# Nanobody substitutions against an S4 domain protein

The target is an RNA-binding S4 domain-containing protein from Synechococcaceae: MSAPPLELGLFLKWVAAVDTGGQAKLIIQDGQVLLNGVVETRRRKKLTLGDRITWRGRTWVVGDPLS

The starting binder is a 124-residue nanobody: QVQLVESGGGLVQAGGSLRLSCAASGRTSSINAMGWFRQAPGKEREFVAAIILRSGGTYYADSVKGRFTISRDNAKNTVYLQMNSLKPEDTAVYYCAALVILPSGGGYRIYFYWGQGTQVTVSS

Predicted starting complex, target first:
């Protein structure tokens, strides 16, 4: 099993350099983020292996940290 | 693969200081950012601080700005969290984390590694 679940809001904080969970929360709740091609509005949505996150034209895929 | 080991946790009185360390090993040249999260009992894990290894840029949660400083040791793949003016609400398990971002086709793959955690307890 991989590391503890990475929530969508935490992911955005690290990758997008947003400095608060409030900013990440607003971005997600406004419908700006796609998860696997579908708008995701829940900031606490847990990411799993193979998930694709798209925001502002950038796409990230969650890889297996053990590979 | 990246392994992270935290140290430096303990019991301290309010107003005191502690310094946490996180040593990274394995494919450390692939690490784009390192940081700290914490989880108090009955609460969700929350972001504390991060450092972007290439630029040295730092980011902090509002609750710790001015009190906590994240830094790195360029020679040892180690990051530190200096925690000053500690308060009882800082009591938590502190987790080191590392983010690896690799190009993959027309996008990116991300890998997120966690340490085992180190307990910080701040008594009043």
């Amino acid at each position: 099993m991989s590391a503890p679940p990475l929530e969508l809001g935490l992911f955005l904080k690290w990758v997008a350099a947003v400095d608060t969970g409030g900013q990440a929360k607003l971005i997600i709740q406004d419908g700006q983020v796609l998860l696997n091609g579908v708008v995701e509005t829940r900031r606490r949505k847990k990411l799993t292996l193979g998930d694709r996150i798209t925001w502002r034209g950038r796409t990230w895929v969650v890889g297996d940290p053990l590979s | 693969q990246v392994q992270l080991v935290e140290s430096g946790g303990g019991l301290v009185q309010a107003g005191g200081s502690l310094r946490l360390s996180c040593a990274a090993s394995g494919r450390t040249s692939s690490i784009n950012a390192m940081g700290w999260f914490r989880q108090a009992p009955g609460k969700e894990r929350e972001f504390v601080a991060a450092i972007i290894l290439r630029s040295g840029g730092t980011y902090y949660a509002d609750s710790v700005k001015g009190r906590f400083t994240i830094s790195r040791d360029n020679a040892k793949n180690t990051v530190y969290l200096q925690m000053n003016s500690l308060k009882p609400e800082d009591t938590a398990v502190y987790y080191c984390a590392a983010l690896v971002i690799l190009p993959s086709g027309g996008g990116y793959r991300i890998y997120f590694y966690w340490g085992q955690g180190t307990q910080v307890t701040v008594s009043s």

Numbering runs sequentially along each chain, not by an antibody scheme. The binder's framework and CDR loops surround the target's helical W14, while CDR3 pairs backbone to backbone with the target stretch from T59 to G63. All structures and binding effects here come from computation, not experiment. Each design alters the baseline, the best binder so far.

## Design 1: L99→R

L99 in CDR3 packs against target W14. Is L99→R a predicted gain-of-affinity substitution?

Prediction: No, it reduces affinity. R99 cannot be placed reliably, so contacts offer no explanation, though a charge may be unwelcome beside this aromatic ring.

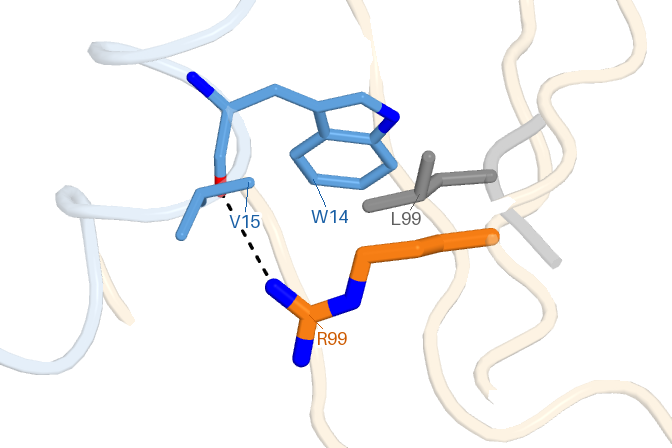
L99→R near target W14 and V15, with the old side chain gray, the new one orange and target residues blue. Only one of the repeated predictions is pictured each time, with dashes for its possible hydrogen bonds; the text follows the consensus of the predictions, so the two can differ.

## Design 2: Y59→S and Y108→F

Y59 in CDR2 touches target A17. Y108 in CDR3 rests on target R58 and W60 and pairs with the backbone of T59 and V61. Quick sanity check: gain, loss, or wash?

Prediction: Wash. S59 hydrogen-bonds to target K13, while F108 retains only target W60 and V61. The changes may offset each other, or each may matter little.

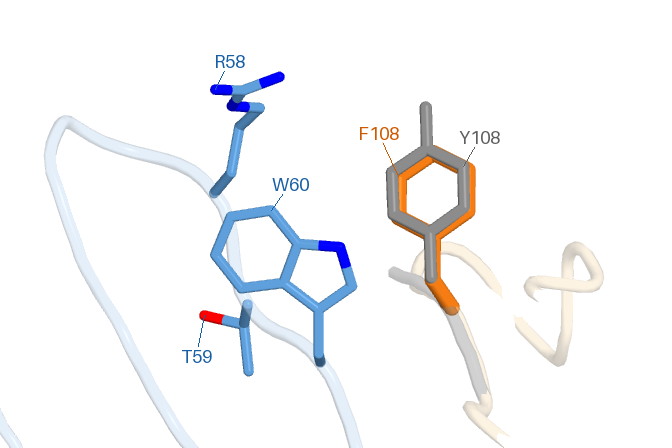
Y108→F with target R58, T59 and W60.

## Design 3: G107→I

G107 in CDR3 only grazes target T59. Is the G107→I variant predicted to bind more strongly?

Prediction: Yes, it appears to. I107 packs against target T59, and binder I52 gains target W14, although binder Q1 leaves target L66. A branched side chain probably covers strand surface that glycine leaves bare. G107→I joins the baseline.

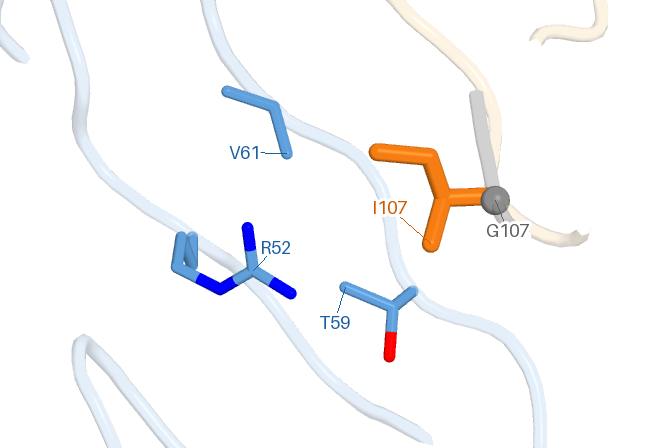
G107→I with target R52, T59 and V61.

## Design 4: I110→M

I110 in CDR3 packs against target F11, W60 and V62 and pairs with the backbone of V61 and G63. Is I110→M expected to raise affinity?

Prediction: No, it lowers it. M110 keeps the pairing but loses target W60. Unbranched, flexible methionine may fit this spot less well.

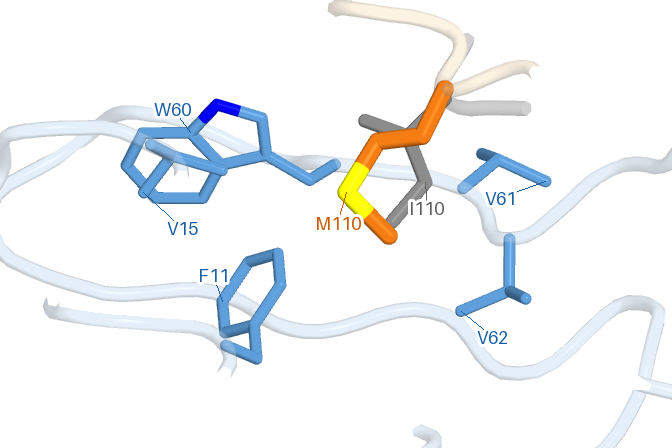
I110→M with target F11, V15, W60, V61 and V62.

## Design 5: G57→I and I110→V

G57 in CDR2 has no lasting target contact, and I110 sits against target F11, W60 and V62. Gain, loss, or wash?

Prediction: A large gain. I57 packs against target D19. V110 trades target V62 for V15 and keeps the backbone pairing, while binder Y59 reaches target V18 and T20. Broader CDR2 contact and a snugger CDR3 could both contribute, so neither substitution can claim the credit. Both join the baseline.

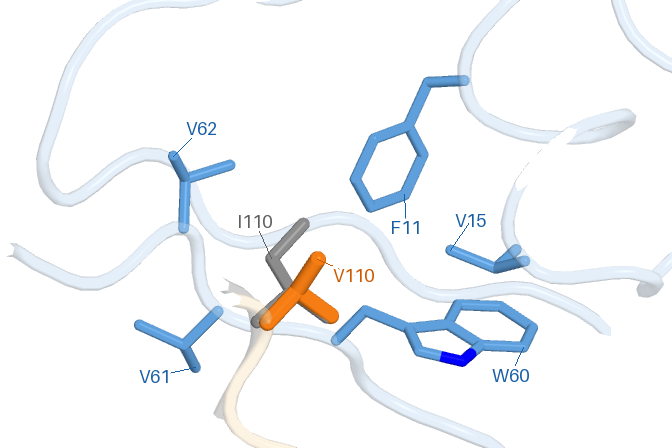
I110→V with target F11, V15, W60, V61 and V62.

## Design 6: I101→S and F112→E

In CDR3, I101 contacts target V15, and F112 contacts target L6 and W14. Is the double variant predicted to bind more strongly?

Prediction: No, it appears far weaker. The pose shifts, S101 merely brushes target W60, and E112 keeps only target L6. Polar groups probably suit this nonpolar surface poorly, though their separate effects are unknown.

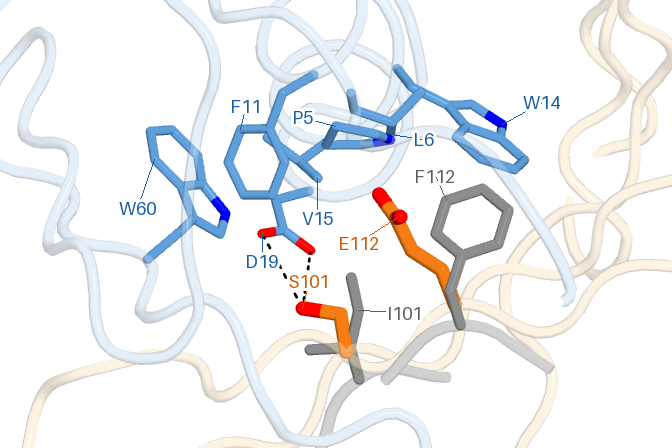
F112→E and I101→S with target L6, F11, W14, V15 and W60.

## Design 7: Y111→K

Y111 in CDR3 lies along target G63, D64 and P65. Is Y111→K a predicted gain-of-affinity substitution?

Prediction: No, it reduces affinity. K111 forms a salt bridge with target D64 but gives up the packing. An exposed ion pair may not repay the loss of tyrosine's broad contact.

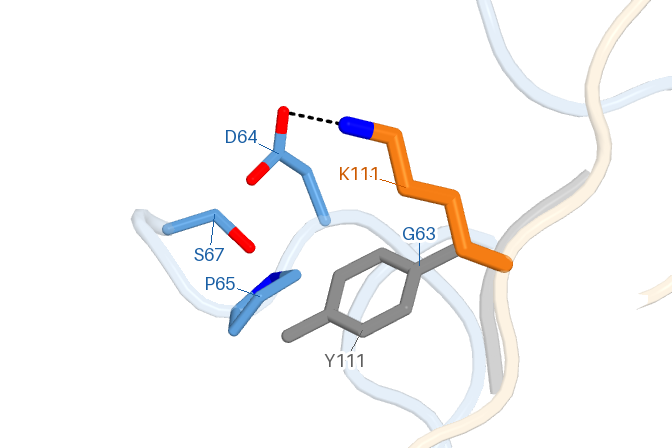
Y111→K with target G63, D64, P65 and S67.

## Design 8: I52→A

I52 in CDR2 packs against target W14. Quick check on I52→A: gain, loss, or wash?

Prediction: Loss. A52 makes no steady contact, and binder N32 and Y59 lose hydrogen bonds to the target backbone. Isoleucine's nonpolar bulk probably helps seat these neighbors too.

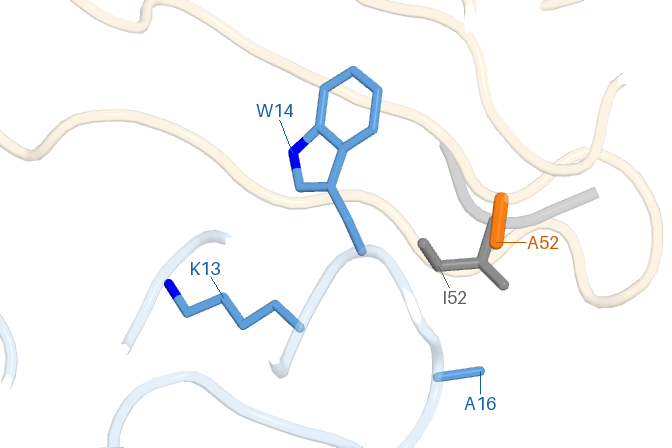
I52→A with target K13, W14 and A16.

## Design 9: F112→M

F112 rests against target L6 and W14. Is the F112→M variant predicted to bind more strongly?

Prediction: Yes, it appears to. M112 touches the same residues, so the contacts do not explain the gain. A flexible chain that stays nonpolar may settle between them more easily. F112→M joins the baseline.

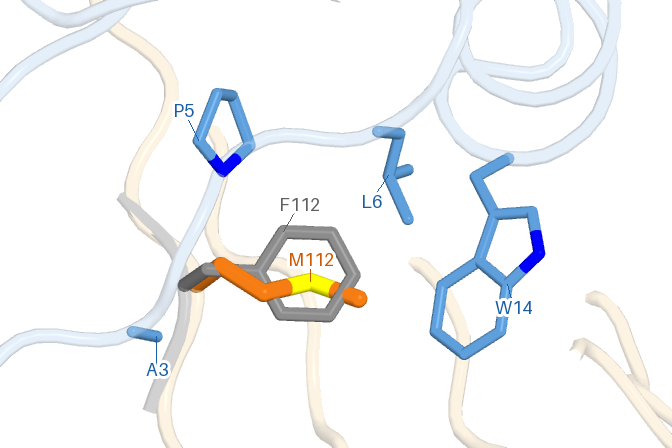
F112→M with target A3, P5, L6 and W14.

## Design 10: Y113→D

Y113 in CDR3 packs against target P65. Is Y113→D expected to raise affinity?

Prediction: No, it lowers it sharply. D113 has no lasting contact, and binder F37 loses target L6 and L10. Aromatic rings stack well on proline, and short, charged aspartate is probably a poor replacement.

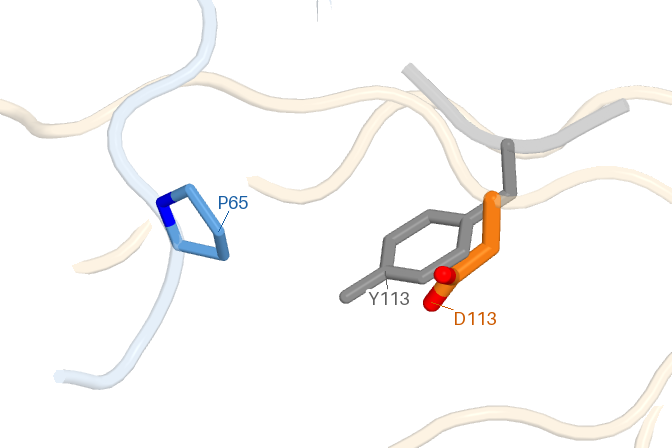
Y113→D with target P65.

## Design 11: A50→V and V110→S

A50 in CDR2 touches target W14, and V110 contacts target F11, V15 and W60. Gain, loss, or wash?

Prediction: Wash. V50 still touches target W14. S110 packs only against target F11, but keeps the strand pairing and adds a hydrogen bond to the target V61 backbone. That bond, or the larger V50, may compensate for the lost packing.

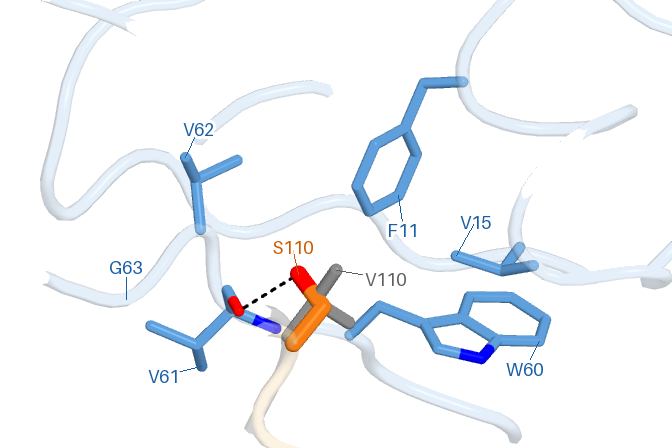
V110→S with target F11, V15, W60, V61, V62 and G63.

## Design 12: Y59→W and A98→S

Y59 now packs against target K13, D19 and T20 and hydrogen-bonds to the backbone of V18 and D19. A98 in CDR3 grazes target W14. Is this variant predicted to bind more strongly?

Prediction: No, it appears much weaker. W59 contacts target K13 and W14 without those hydrogen bonds, and binder I57 loses target D19. S98 still only grazes W14. Lost grip on the target loop is a plausible cause, but S98 may contribute.

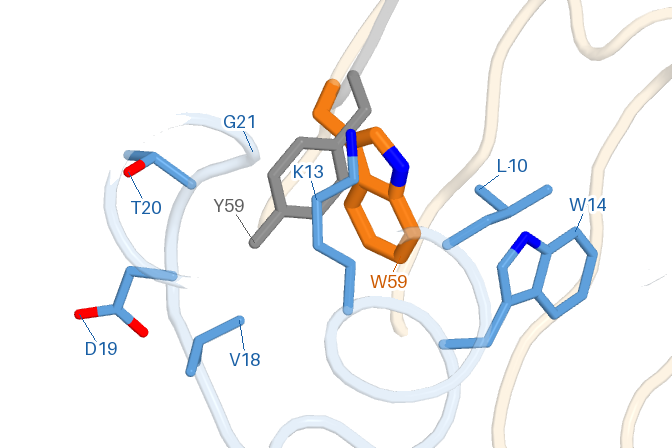
Y59→W with target K13, W14, V18, D19 and T20.

## Design 13: Y108→D

Y108 covers target R58 and W60 and pairs with the backbone of T59 and V61. Is Y108→D a predicted gain-of-affinity substitution?

Prediction: No, affinity is about the same. D108 loses target R58 but retains W60 and the pairing. This position seems to work largely through its backbone.

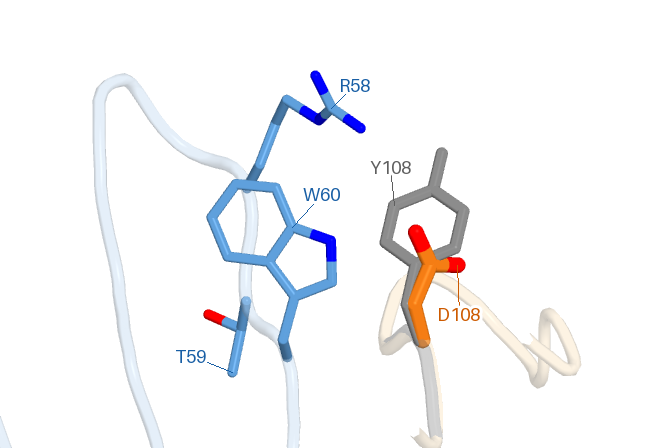
Y108→D with target R58, T59 and W60.

## Design 14: Y111→F

Y111 lies against target G63, D64 and P65. Quick sanity check on Y111→F: gain, loss, or wash?

Prediction: Loss. F111 keeps the same partners, while distant binder I57 loses target D19. The hydroxyl appears to matter, but the local contacts do not show why.

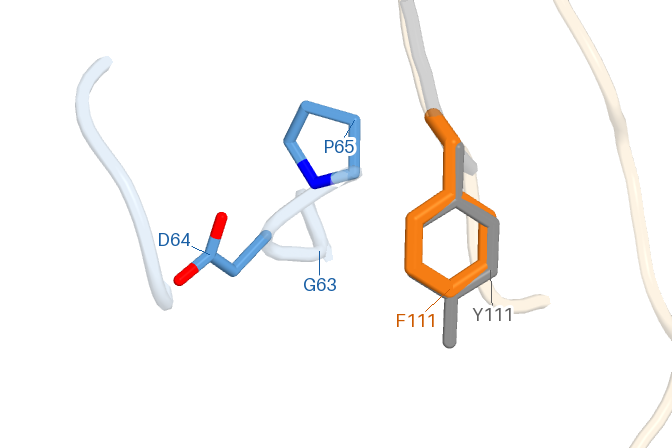
Y111→F with target G63, D64 and P65.

## Design 15: A33→V

A33 in CDR1 packs against target W14. Is the A33→V variant predicted to bind more strongly?

Prediction: No, it appears far weaker. V33 still touches target W14, but binder N32 and I52 lose it, and binder I57 loses target D19. The extra bulk probably pushes the neighboring loops away.

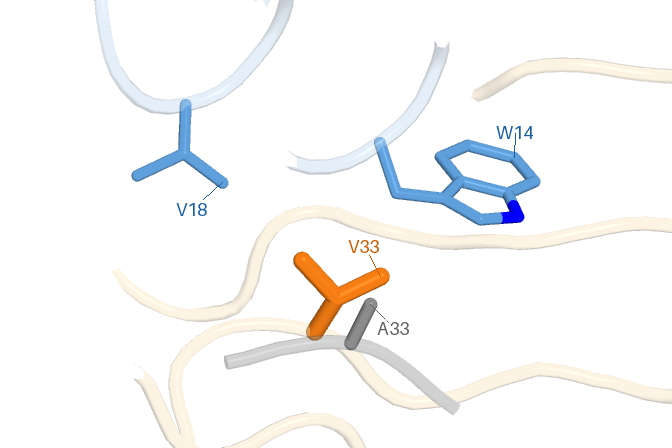
A33→V with target W14 and V18.

## Design 16: M34→F

M34 in CDR1 only brushes target W14. Is M34→F expected to raise affinity?

Prediction: No, it lowers it. F34 comes no more into contact, and binder N32 loses its hydrogen bond to the target W14 backbone. This position usually faces the nanobody core, so a ring may distort CDR1.

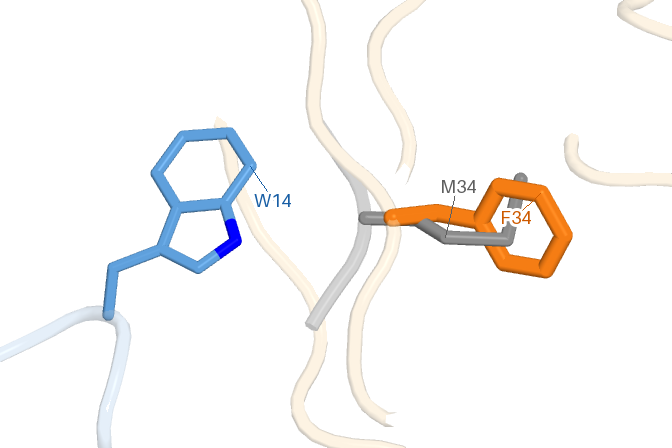
M34→F with target W14.

## Design 17: N32→L

N32 in CDR1 hydrogen-bonds to the backbone of target W14. Gain, loss, or wash for N32→L?

Prediction: A large loss. L32 finds no steady partner, and binder L99 loses target V15. Leucine is similar in size but lacks the amide, which suggests that the hydrogen bond anchors this loop.

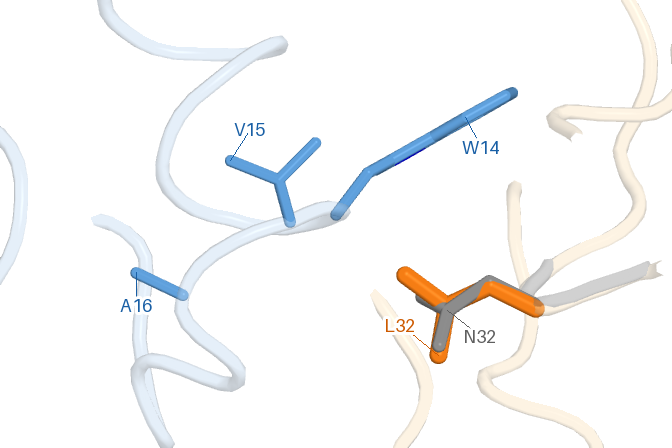
N32→L with target W14, V15 and A16.

## Design 18: Y108→L and V110→M

Y108 contacts target R58 and W60, and V110 contacts target F11, V15 and W60. Is the double variant predicted to bind more strongly?

Prediction: No, it appears much weaker. Backbone pairing survives, but L108 loses target R58, and M110 exchanges target V15 and W60 for L6 and V62. Given designs 4 and 13, methionine is the likelier cause, though this design cannot separate them.

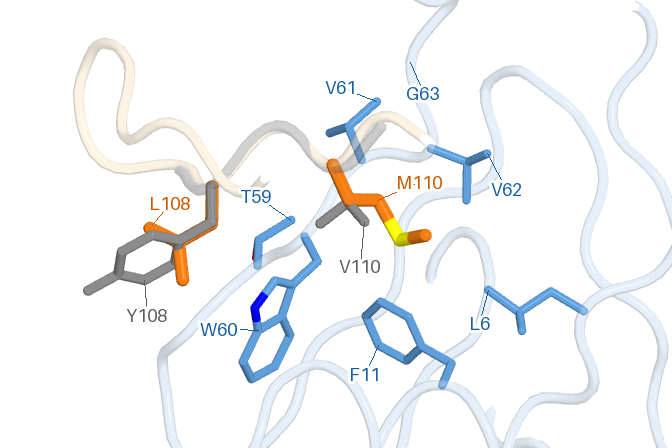
V110→M and Y108→L with target L6, F11, T59, W60, V61 and V62.

## Design 19: I52→K

I52 sits against the ring of target W14. Is I52→K a predicted gain-of-affinity substitution?

Prediction: No, it greatly reduces affinity. K52 has no lasting contact, and the binder adopts a different pose. Together with I52→A, this suggests that the position needs both bulk and nonpolar character.

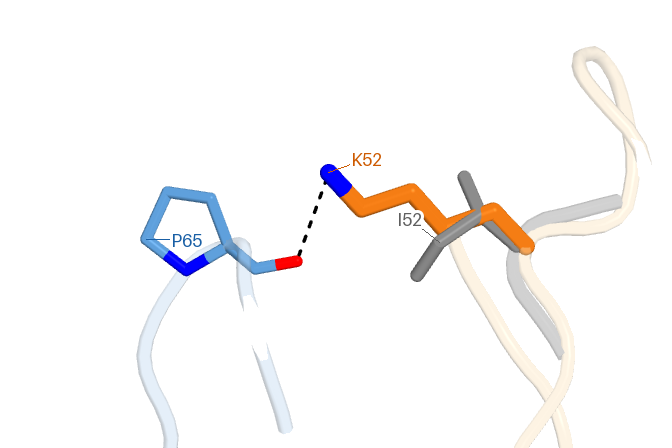
I52→K with target P65, the baseline binder overlaid on the variant's pose.

## The resulting binder

Design 9 is best overall, carrying G57→I, G107→I, I110→V and F112→M: QVQLVESGGGLVQAGGSLRLSCAASGRTSSINAMGWFRQAPGKEREFVAAIILRSGITYYADSVKGRFTISRDNAKNTVYLQMNSLKPEDTAVYYCAALVILPSGGIYRVYMYWGQGTQVTVSS

Its interface is modelled with confidence, and it is predicted to bind far more strongly than the starting nanobody.

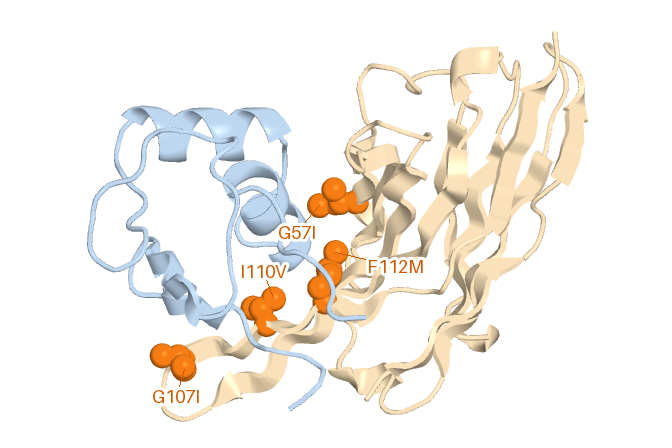
The final complex, with the target pale blue, the binder pale orange and the substituted side chains as orange spheres.

## What this target wants

The predictions favor a close, mostly nonpolar enclosure of target W14, formed by binder A33, F37, F47, A50, I52, A97, L99 and M112. They favor a small residue at 33, branched nonpolar bulk at 52, and methionine over phenylalanine at 112. Binder N32 supplies an amide for the target backbone, and I57 and Y59 cover the target loop around D19.

Along the target strand, the predictions favor CDR3 backbone pairing, with isoleucine at binder 107 and a compact residue such as valine at 110. Position 108 is more tolerant. Tyrosines at binder 111 and 113 suit the target loop around P65.

The predictions disfavor charges at binder 52, 99, 111 and 113, and probably 112. They also argue against extra bulk at 33 or 34, methionine at 110, and removing the amide at 32 or the hydroxyl at 111.